The surface this binder covers is a patch of helices and loops, where greasy leucine and phenylalanine side chains lie among charged groups and exposed backbone. It belongs to a formylmethanofuran dehydrogenase subunit E family protein from unclassified Methanomassiliicoccales.

The target, possibly one domain of the full protein: MSARSSRIVHSEIPPELKALSSFHGHLGPYVVVGYRMGLFARSELKGKMKATVYTGLRPPVSCIVDGIQFSSGCTLGKGNIQVLDGNMARVVFTSEDEEMVMDLRTTVRNDIESQMTKETEEHLAMSIFRAHMNDLFDIRRAKKANAQRSMTSQ

The starting design, a minibinder of 93 residues: MARRSSREERRAFRRLRRAAERLMRRIRRRDPELYRAVFEGMDDADKLFVAFLIALRNDDYLDDEFYDAAREFLRAYVNNPGGLYDAFRELFR

The predicted pose of the binder on its target:
């Protein structure tokens, strides 16, 4: 009983990640990868957007989908996320005139896969949360040149 | 080492805070029961954080000014994340 209130000091895990963990069921590195992908997309893309995630539906890499849903608000129920096969840690976010492709760097994915156990998953999740964006992702802003030229060609 | 807010973050946060104050006043005047139901028991920093998350996740948000300010702050934040909630608590002080 007393541990509940006195353990606010034990929140080494940020409240946003506690909420993510409650939604997802546990706190692992791939759900945090997805969380960071969605946050970045919300910072860069304006207005309504859609997500296409190329993880497929097999864990652990598919846990990226939950992270993206949680942070971006692109959810299956709203019809603004879709999940495709590919076993890739990749998402494409699309707004009205822009597409943004985010890939988890292969070295980061390999590090996760080589180290992940039930005992290490939360530690790995925190390392992903704290990493710089440049260390995690290759990001390409792929505005559709034909669509953009078509709109600007008058 | 604990993250340190940038000049850009502090400036964006001031704009966000002002926009939030305007939004909160409108909600409280128009629907005091909704205001209480959502924000009861929160200090001002927590209210701002909750409103921020709502604004960024909804396709149909209540206030364009607050939404624009939230995006501006998030752009400054995402290049050096160290806990979004902790950043709000630090910057609100």
């Amino acid at each position: 009983m007393s541990a509940r209130s006195s353990r606010i000091v034990h929140s080494e895990i940020p409240p946003e990640l506690k909420a993510l963990s409650s939604f997802h069921g546990h706190l692992g590195p791939y759900v945090v990868v997805g969380y960071r992908m969605g946050l970045f997309a919300r910072s860069e893309l304006k207005g309504k957007m859609k997500a296409t995630v190329y993880t497929g539906l097999r864990p652990p890499v598919s846990c990226i989908v939950d992270g993206i849903q949680f942070s971006s608000g692109c959810t299956l129920g709203k019809g603004n996320i879709q999940v495709l096969d590919g076993n890739m840690a990749r998402v494409v976010f699309t707004s009205e005139d822009e597409e943004m492709v985010m890939d988890l760097r292969t070295t980061v994915r390999n590090d996760i896969e080589s180290q992940m156990t039930k005992e290490t998953e939360e530690h790995l999740a925190m390392s992903i949360f704290r990493a710089h964006m440049n260390d995690l992702f290759d990001i390409r802003r792929a505005k559709k040149a034909n669509a953009q030229r078509s709109m600007t060609s008058q | 080492m604990a993250r340190r807010s940038s000049r850009e973050e502090r400036r964006a946060f001031r704009r966000l805070r002002r926009a939030a104050e305007r939004l909160m006043r409108r909600i409280r005047r128009r629907d005091p029961e909704l205001y209480r139901a959502v924000f009861e028991g929160m200090d001002d920093a927590d209210k701002l954080f909750v409103a921020f998350l709502i604004a960024l996740r909804n396709d149909d948000y209540l206030d364009d000014e607050f939404y624009d300010a939230a995006r501006e702050f998030l752009r400054a934040y995402v290049n050096n994340p160290g806990g979004l909630y902790d950043a709000f608590r630090e910057l609100f002080r």

Every verdict on binding here, like every structure, is computed rather than measured.

At the start, the binder's third helix meets target R42 and F70, its fourth lies against target L39, F40 and S43, and its fifth reaches target P15 and E16. Each mutant is built from the best design so far, the incumbent, and compared with it. Residues belong to the binder unless marked as the target's.

## Mutant 1

The mutations are R to K at position 75, Y to F at 77, G to S at 82 and Y to G at 85. R75 rests on target S43, Y85 engages target P15 and E16, and Y77 and G82 graze the surface.

The predicted effect is strongly negative, and no reliable bound arrangement emerges. Removing the ring that covers target P15 may hurt, though no mutation is tested alone.

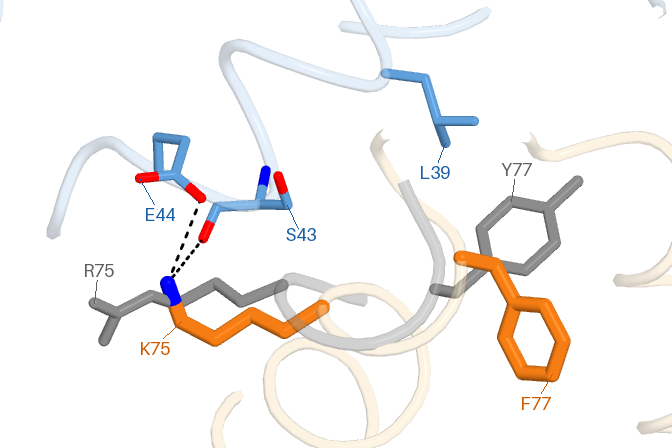
R to K at position 75 and Y to F at 77, with old side chains gray, new ones orange, and target L39, S43 and E44 blue. These views use one predicted model apiece and draw its polar contacts as dashes; only those that persist from model to model count as bonds in the text.

## Mutant 2

Next come L to Q at position 74, N to F at 79 and G to I at 82. L74 nestles against target L39, R42 and S43, while N79 and G82 brush target H132 and F129, respectively.

These have a large negative predicted effect, leaving no trustworthy complex. A polar amide probably replaces leucine's greasy packing poorly.

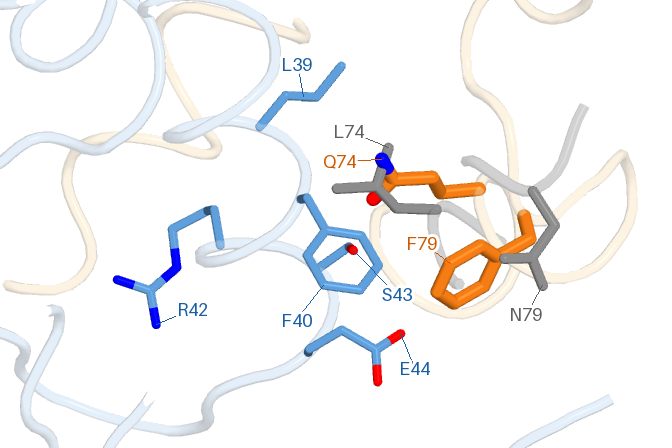
L to Q at position 74 and N to F at 79, with target L39, R42 and S43.

## Mutant 3

This mutant combines L to R at position 74, V to Y at 78 and G to A at 82. L74 covers target L39, V78 sits against target F40, and G82 skims target F129.

The predicted effect is sharply negative, and the binder's placement becomes uncertain. Added charge and bulk may both be awkward on this hydrophobic patch.

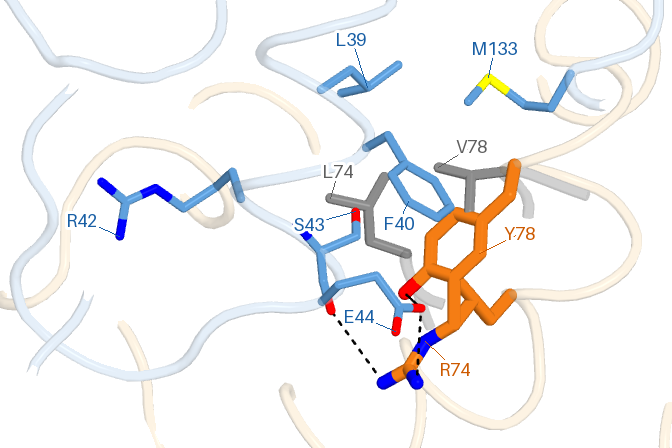
V to Y at position 78 and L to R at 74, with target L39, F40 and R42.

## Mutant 4

Here the mutations are L to Q at position 56, D to N at 59 and P to L at 81. Target R42 forms a hydrogen bond with L56's backbone and a salt bridge with D59. P81 leans on target R36.

The result is a large negative predicted effect, without a dependable pose. Neutral asparagine cannot keep the salt bridge, one possible cost among several.

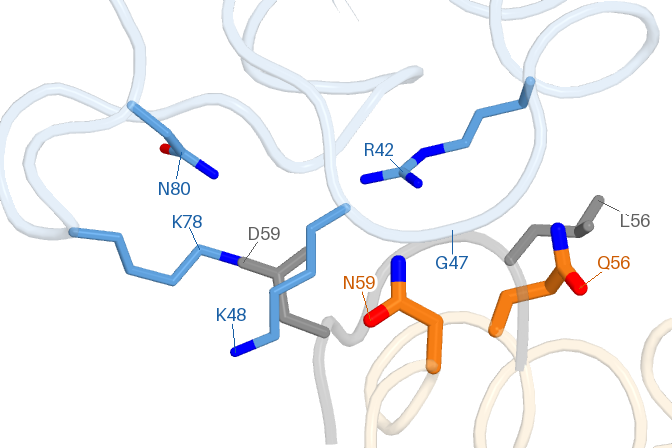
D to N at position 59 and L to Q at 56, with target R42, K48 and N80.

## Mutant 5

K to E at position 47 joins L to P at 56 and P to G at 81. K47 has no lasting target contact, L56's backbone bonds to target R42, and P81 touches target R36.

The predicted effect is positive, and all three carry forward. The binder shifts: P56 lies against target R42 and its backbone bonds to target K78, while F49, F52 and Y67 gain packing against target E16, R42 and G47, respectively. Neither E47 nor G81 holds a contact, and D59 loses its salt bridge. Proline restricts the backbone and glycine frees it, which may favor the new seating.

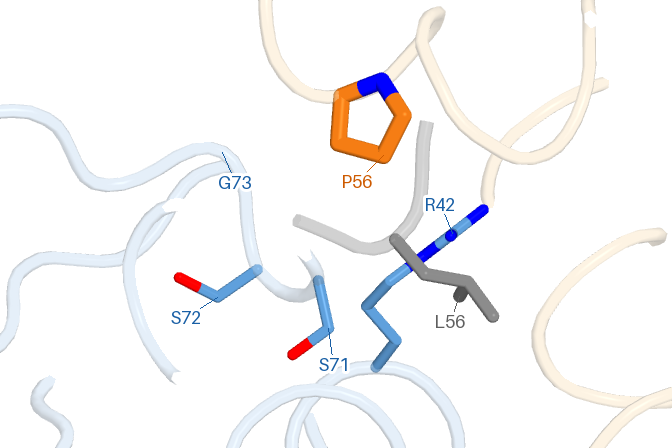
L to P at position 56, with target R42, S71, S72 and G73.

## Mutant 6

F to L at position 52 comes with two reversions, P to L at 56 and G to P at 81. F52 and P56 both press on target R42, while G81 has no steady partner.

This time the predicted effect is negative. The pose moves, restoring D59's salt bridge and P81's contact with target R36, but neither L52 nor L74 packs against target R42. The recovered salt bridge apparently does not offset the lost packing.

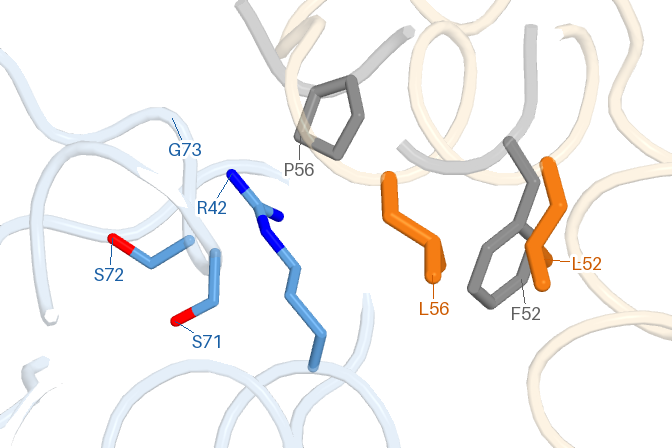
P to L at position 56 and F to L at 52, with target R42 and G73.

## Mutant 7

Three aromatics change: F to N at position 49, F to E at 66 and Y to E at 67. F49 lies against target E16, F66 brushes target R42, and Y67 covers target G47 and K48.

The predicted effect is heavily negative, with no convincing complex. Swapping three rings for polar groups could weaken both the interface and the binder's own fold.

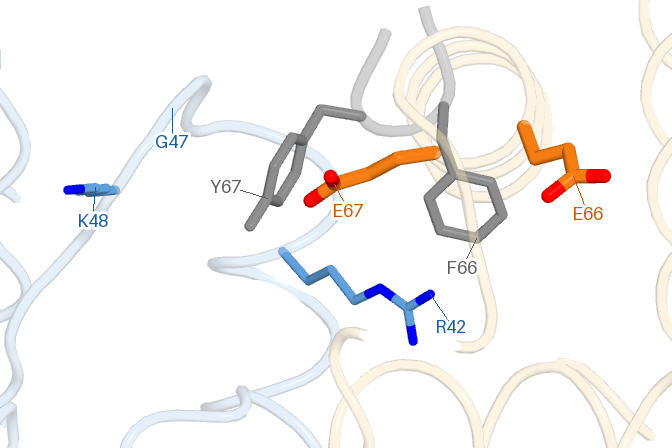
Y to E at position 67 and F to E at 66, with target R42, G47 and K48.

## Mutant 8

This set is P to M at position 56, D to S at 59 and Y to K at 67. P56 contacts target R42 and K78, D59 grazes target K48 and K78, and Y67 rests on target G47 and K48.

A strongly negative predicted effect follows. With no reliable pose to inspect, contacts cannot explain it.

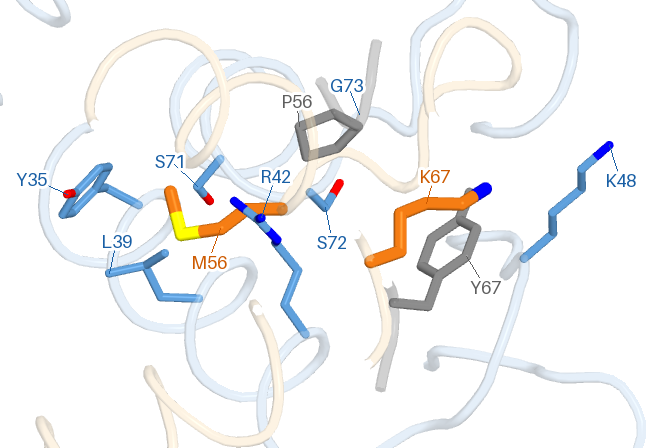
P to M at position 56 and Y to K at 67, with target R42, K48 and G73.

## Mutant 9

R to E at position 29 accompanies P to T at 56 and R to Q at 57. R29 has no regular target partner, P56 meets target R42 and K78, and R57 touches target F70 and bonds to its backbone.

Together they have a large negative predicted effect, and the binder finds no clear seat. Changing two adjacent contact residues may unsettle the third helix, but the cause is unresolved.

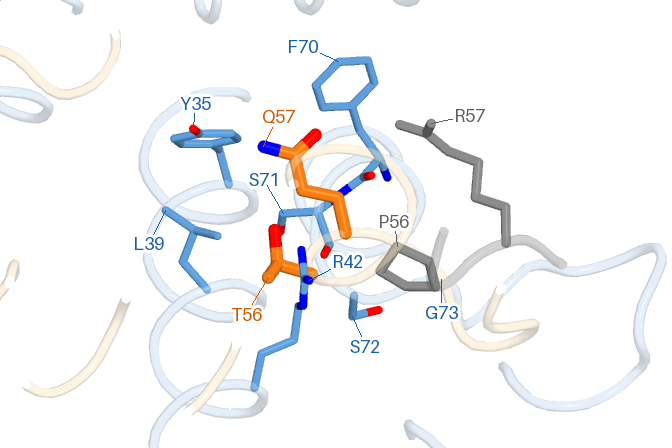
R to Q at position 57 and P to T at 56, with target R42 and F70.

## Mutant 10

The mutations are F to L at position 49, N to R at 80 and G to S at 83. F49 leans on target E16, binder N80 has no steady contact, and G83 skims target E16 and F129.

The predicted effect is positive, making this the incumbent. S83 hydrogen-bonds to target E16 and fits against target P14 and F129. L49 reaches target P15 and E16, R80 makes glancing contacts, V78 settles onto target L39 and F40, and L53 onto target F70. Serine plausibly helps by adding a hydroxyl with little bulk, although its contribution is not isolated.

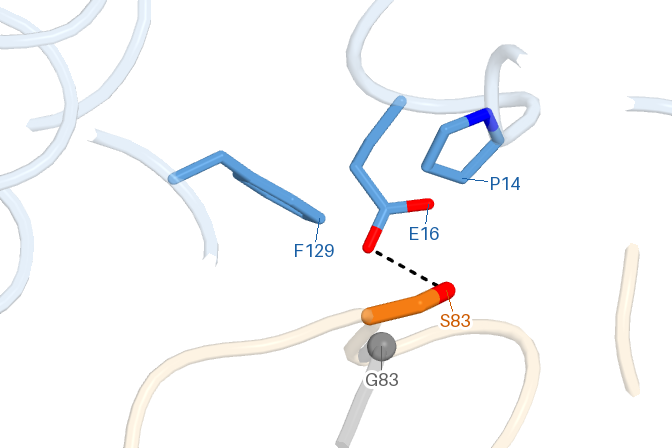
G to S at position 83, with target P14, E16 and F129.

## Mutant 11

This mutant carries L to W at position 53, R to G at 57, A to R at 70 and L to K at 74. L53 and R57 engage target F70, A70 grazes target R42, and L74 sits among target L39, R42 and S43.

The predicted effect is negative by a wide margin. None of the new residues keeps a stable contact, and L49 and F52 lose packing too. Two new positive charges near target R42 may repel it.

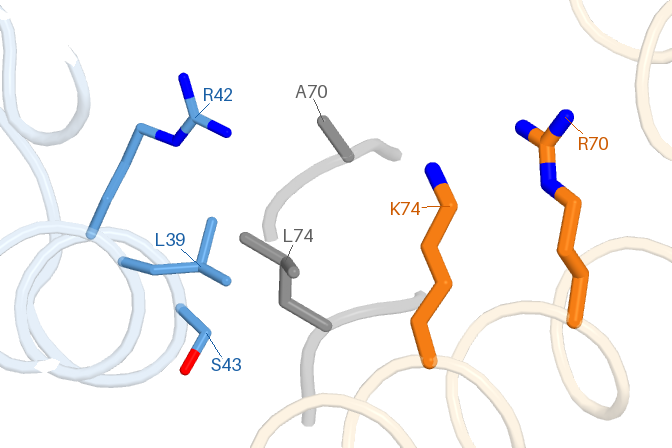
L to K at position 74 and A to R at 70, with target L39, R42 and S43.

## Mutant 12

Now come L to A at position 49, F to Y at 52, L to I at 53 and S to A at 83. L49 and S83 share target E16, F52 contacts target R42, and L53 touches target F70.

No credible complex forms, and the predicted effect is strongly negative. Alanine lacks both serine's hydroxyl and leucine's reach, so the hold around target E16 probably suffers.

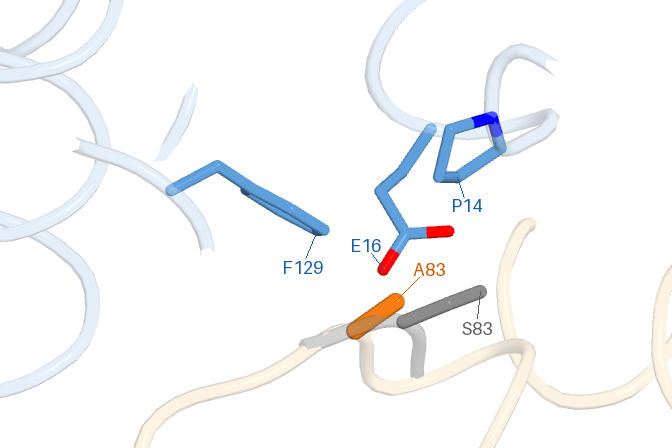
S to A at position 83, with target P14, E16 and F129.

## Mutant 13

F to W at position 52 joins P to L at 56 and V to I at 78. F52 and P56 lie against target R42, and V78 against target L39, F40 and S43.

The predicted effect is large and negative, leaving the pose uncertain. All three replacements are hydrophobic but bigger, which suggests crowding.

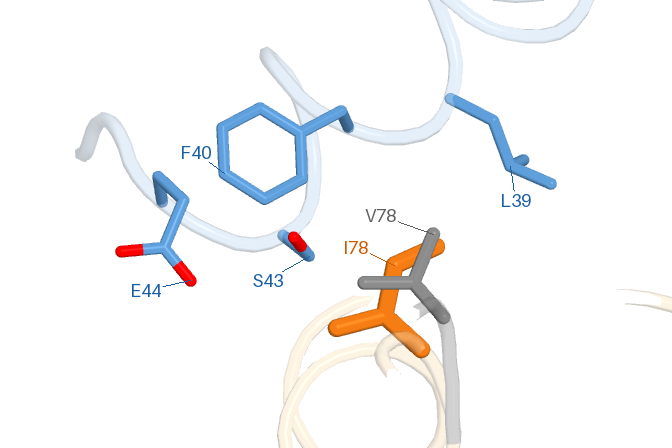
V to I at position 78, with target L39, F40 and S43.

## Mutant 14

The mutations are I to V at position 27, F to H at 52 and P to L at 56. I27 has no lasting target contact, F52 engages target R42, and P56 touches target R42 and G73.

Their predicted effect is sharply negative. L56 still contacts target R42, but H52 does not, and L53 slips off target F70. A smaller, more polar ring may support this helix less well.

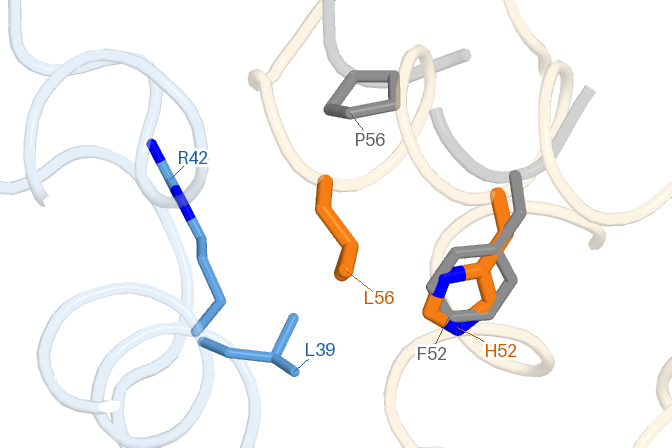
P to L at position 56 and F to H at 52, with target L39 and R42.

## Mutant 15

F to H at position 52 and P to L at 56 return, now with G to L at 81. F52 and P56 contact target R42, while G81 lightly touches target R36 and F129 through A131.

Again the predicted effect is strongly negative, here without a dependable pose. Suspicion falls on the pair shared with the previous mutant, though its members cannot be separated.

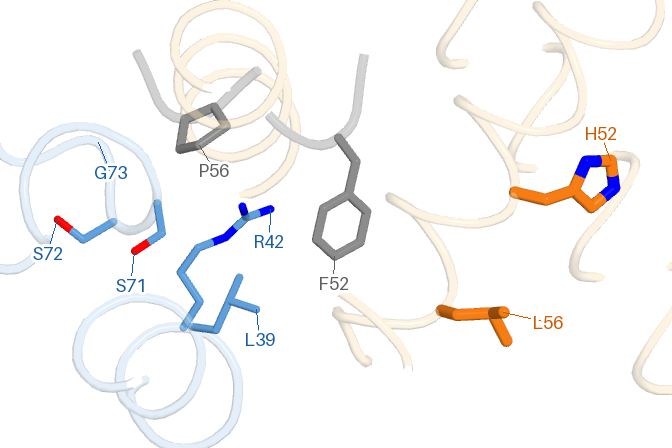
P to L at position 56 and F to H at 52, with target L39, R42 and G73.

## Mutant 16

This mutant combines D to S at position 46, P to I at 56, R to Q at 57 and Y to R at 67. D46 has no steady partner, P56 rests on target R42 and G73, R57 bonds to target F70's backbone, and Y67 brushes target G47 and M49.

With a positive predicted effect, all four enter the incumbent. I56's backbone bonds to target R42, and Q57 keeps the bond to target F70, which evidently needs no charge. S46 and R67 hold no contacts, and F52 and L53 lose their packing on the target, so the contacts do not readily explain the gain.

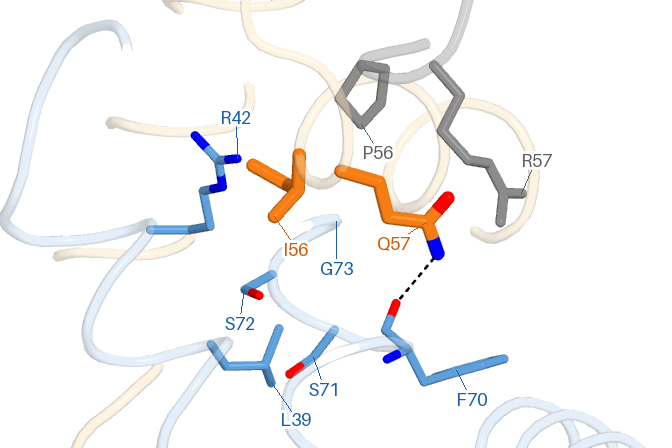
R to Q at position 57 and P to I at 56, with target R42 and F70.

## Mutant 17

L to K at position 49 comes with R to H at 71, R to L at 75 and G to A at 82. L49 touches target E16, R71 grazes target R42, R75 rests on target S43, and G82 bonds backbone to backbone with target F129.

The predicted effect is heavily negative, and no reliable complex remains. One possibility is that the loop at 82 needs a backbone shape that only glycine adopts easily.

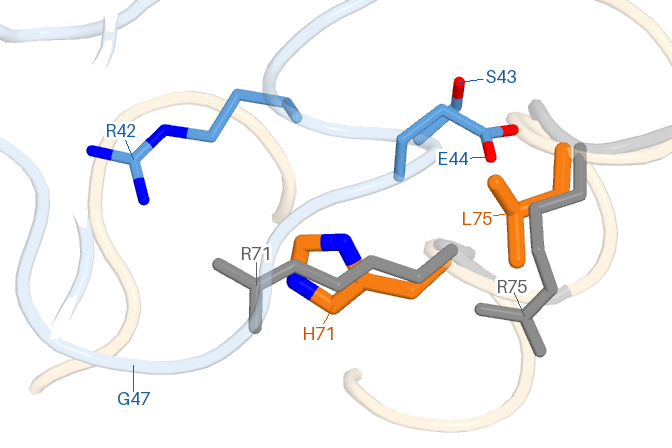
R to H at position 71 and R to L at 75, with target R42, S43 and E44.

## What this target wants

The best design is mutant 16, which also inherits mutations from mutants 5 and 10. Relative to the start, the predicted effect is strongly positive, and the interface is modelled with confidence.

Its sequence: MARRSSREERRAFRRLRRAAERLMRRIRRRDPELYRAVFEGMDDASELLVAFLIAIQNDDYLDDEFRDAAREFLRAYVNRGGSLYDAFRELFR

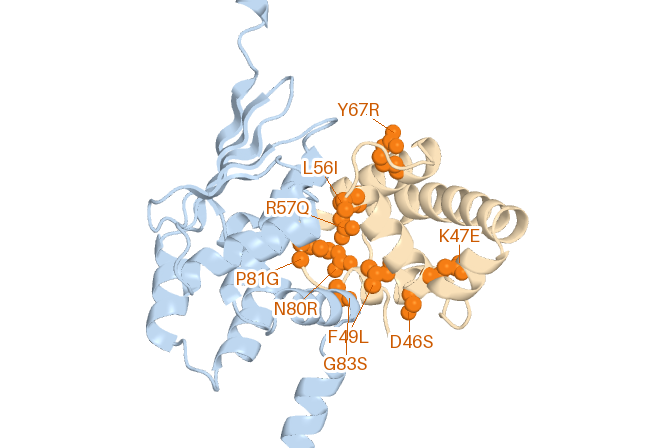
The whole final complex, with the target pale blue, the binder pale orange, and side chains that differ from the start as orange spheres.

Because mutations always come in groups, preferences at single positions are inferences. The predictions favor a compact hydrophobic center, with L74 and V78 covering target L39, F40, R42 and S43. Every mutant with a polar or charged residue at 74, or a larger one at 78, fares much worse. Alongside them, R75 rests on target S43 and N79 engages target H132 and M133.

Toward target E16 and F129, the predictions favor a loop of small residues: glycines at 81 and 82, and a hydrogen-bonding serine at 83. The backbones of L84 and Y85 also bond to target E16, while Y85 covers target P15. Position 49 appears to want a sizable hydrophobic side chain, since asparagine, alanine and lysine occur only in losing mutants.

Around target R42 and F70, the favored design uses hydrogen bonds from I56's backbone and Q57's side chain, with D59 against target G47 and K48. Phenylalanine at 52 looks worth keeping despite its lost target contacts, as every replacement accompanies a decline. Context matters here: glutamine at 57 and a positive charge at 67 each appear in both a losing and a winning mutant. The more consistent lessons from the predictions are to avoid charge or extra bulk in the hydrophobic center, and to avoid adding a side chain at 82.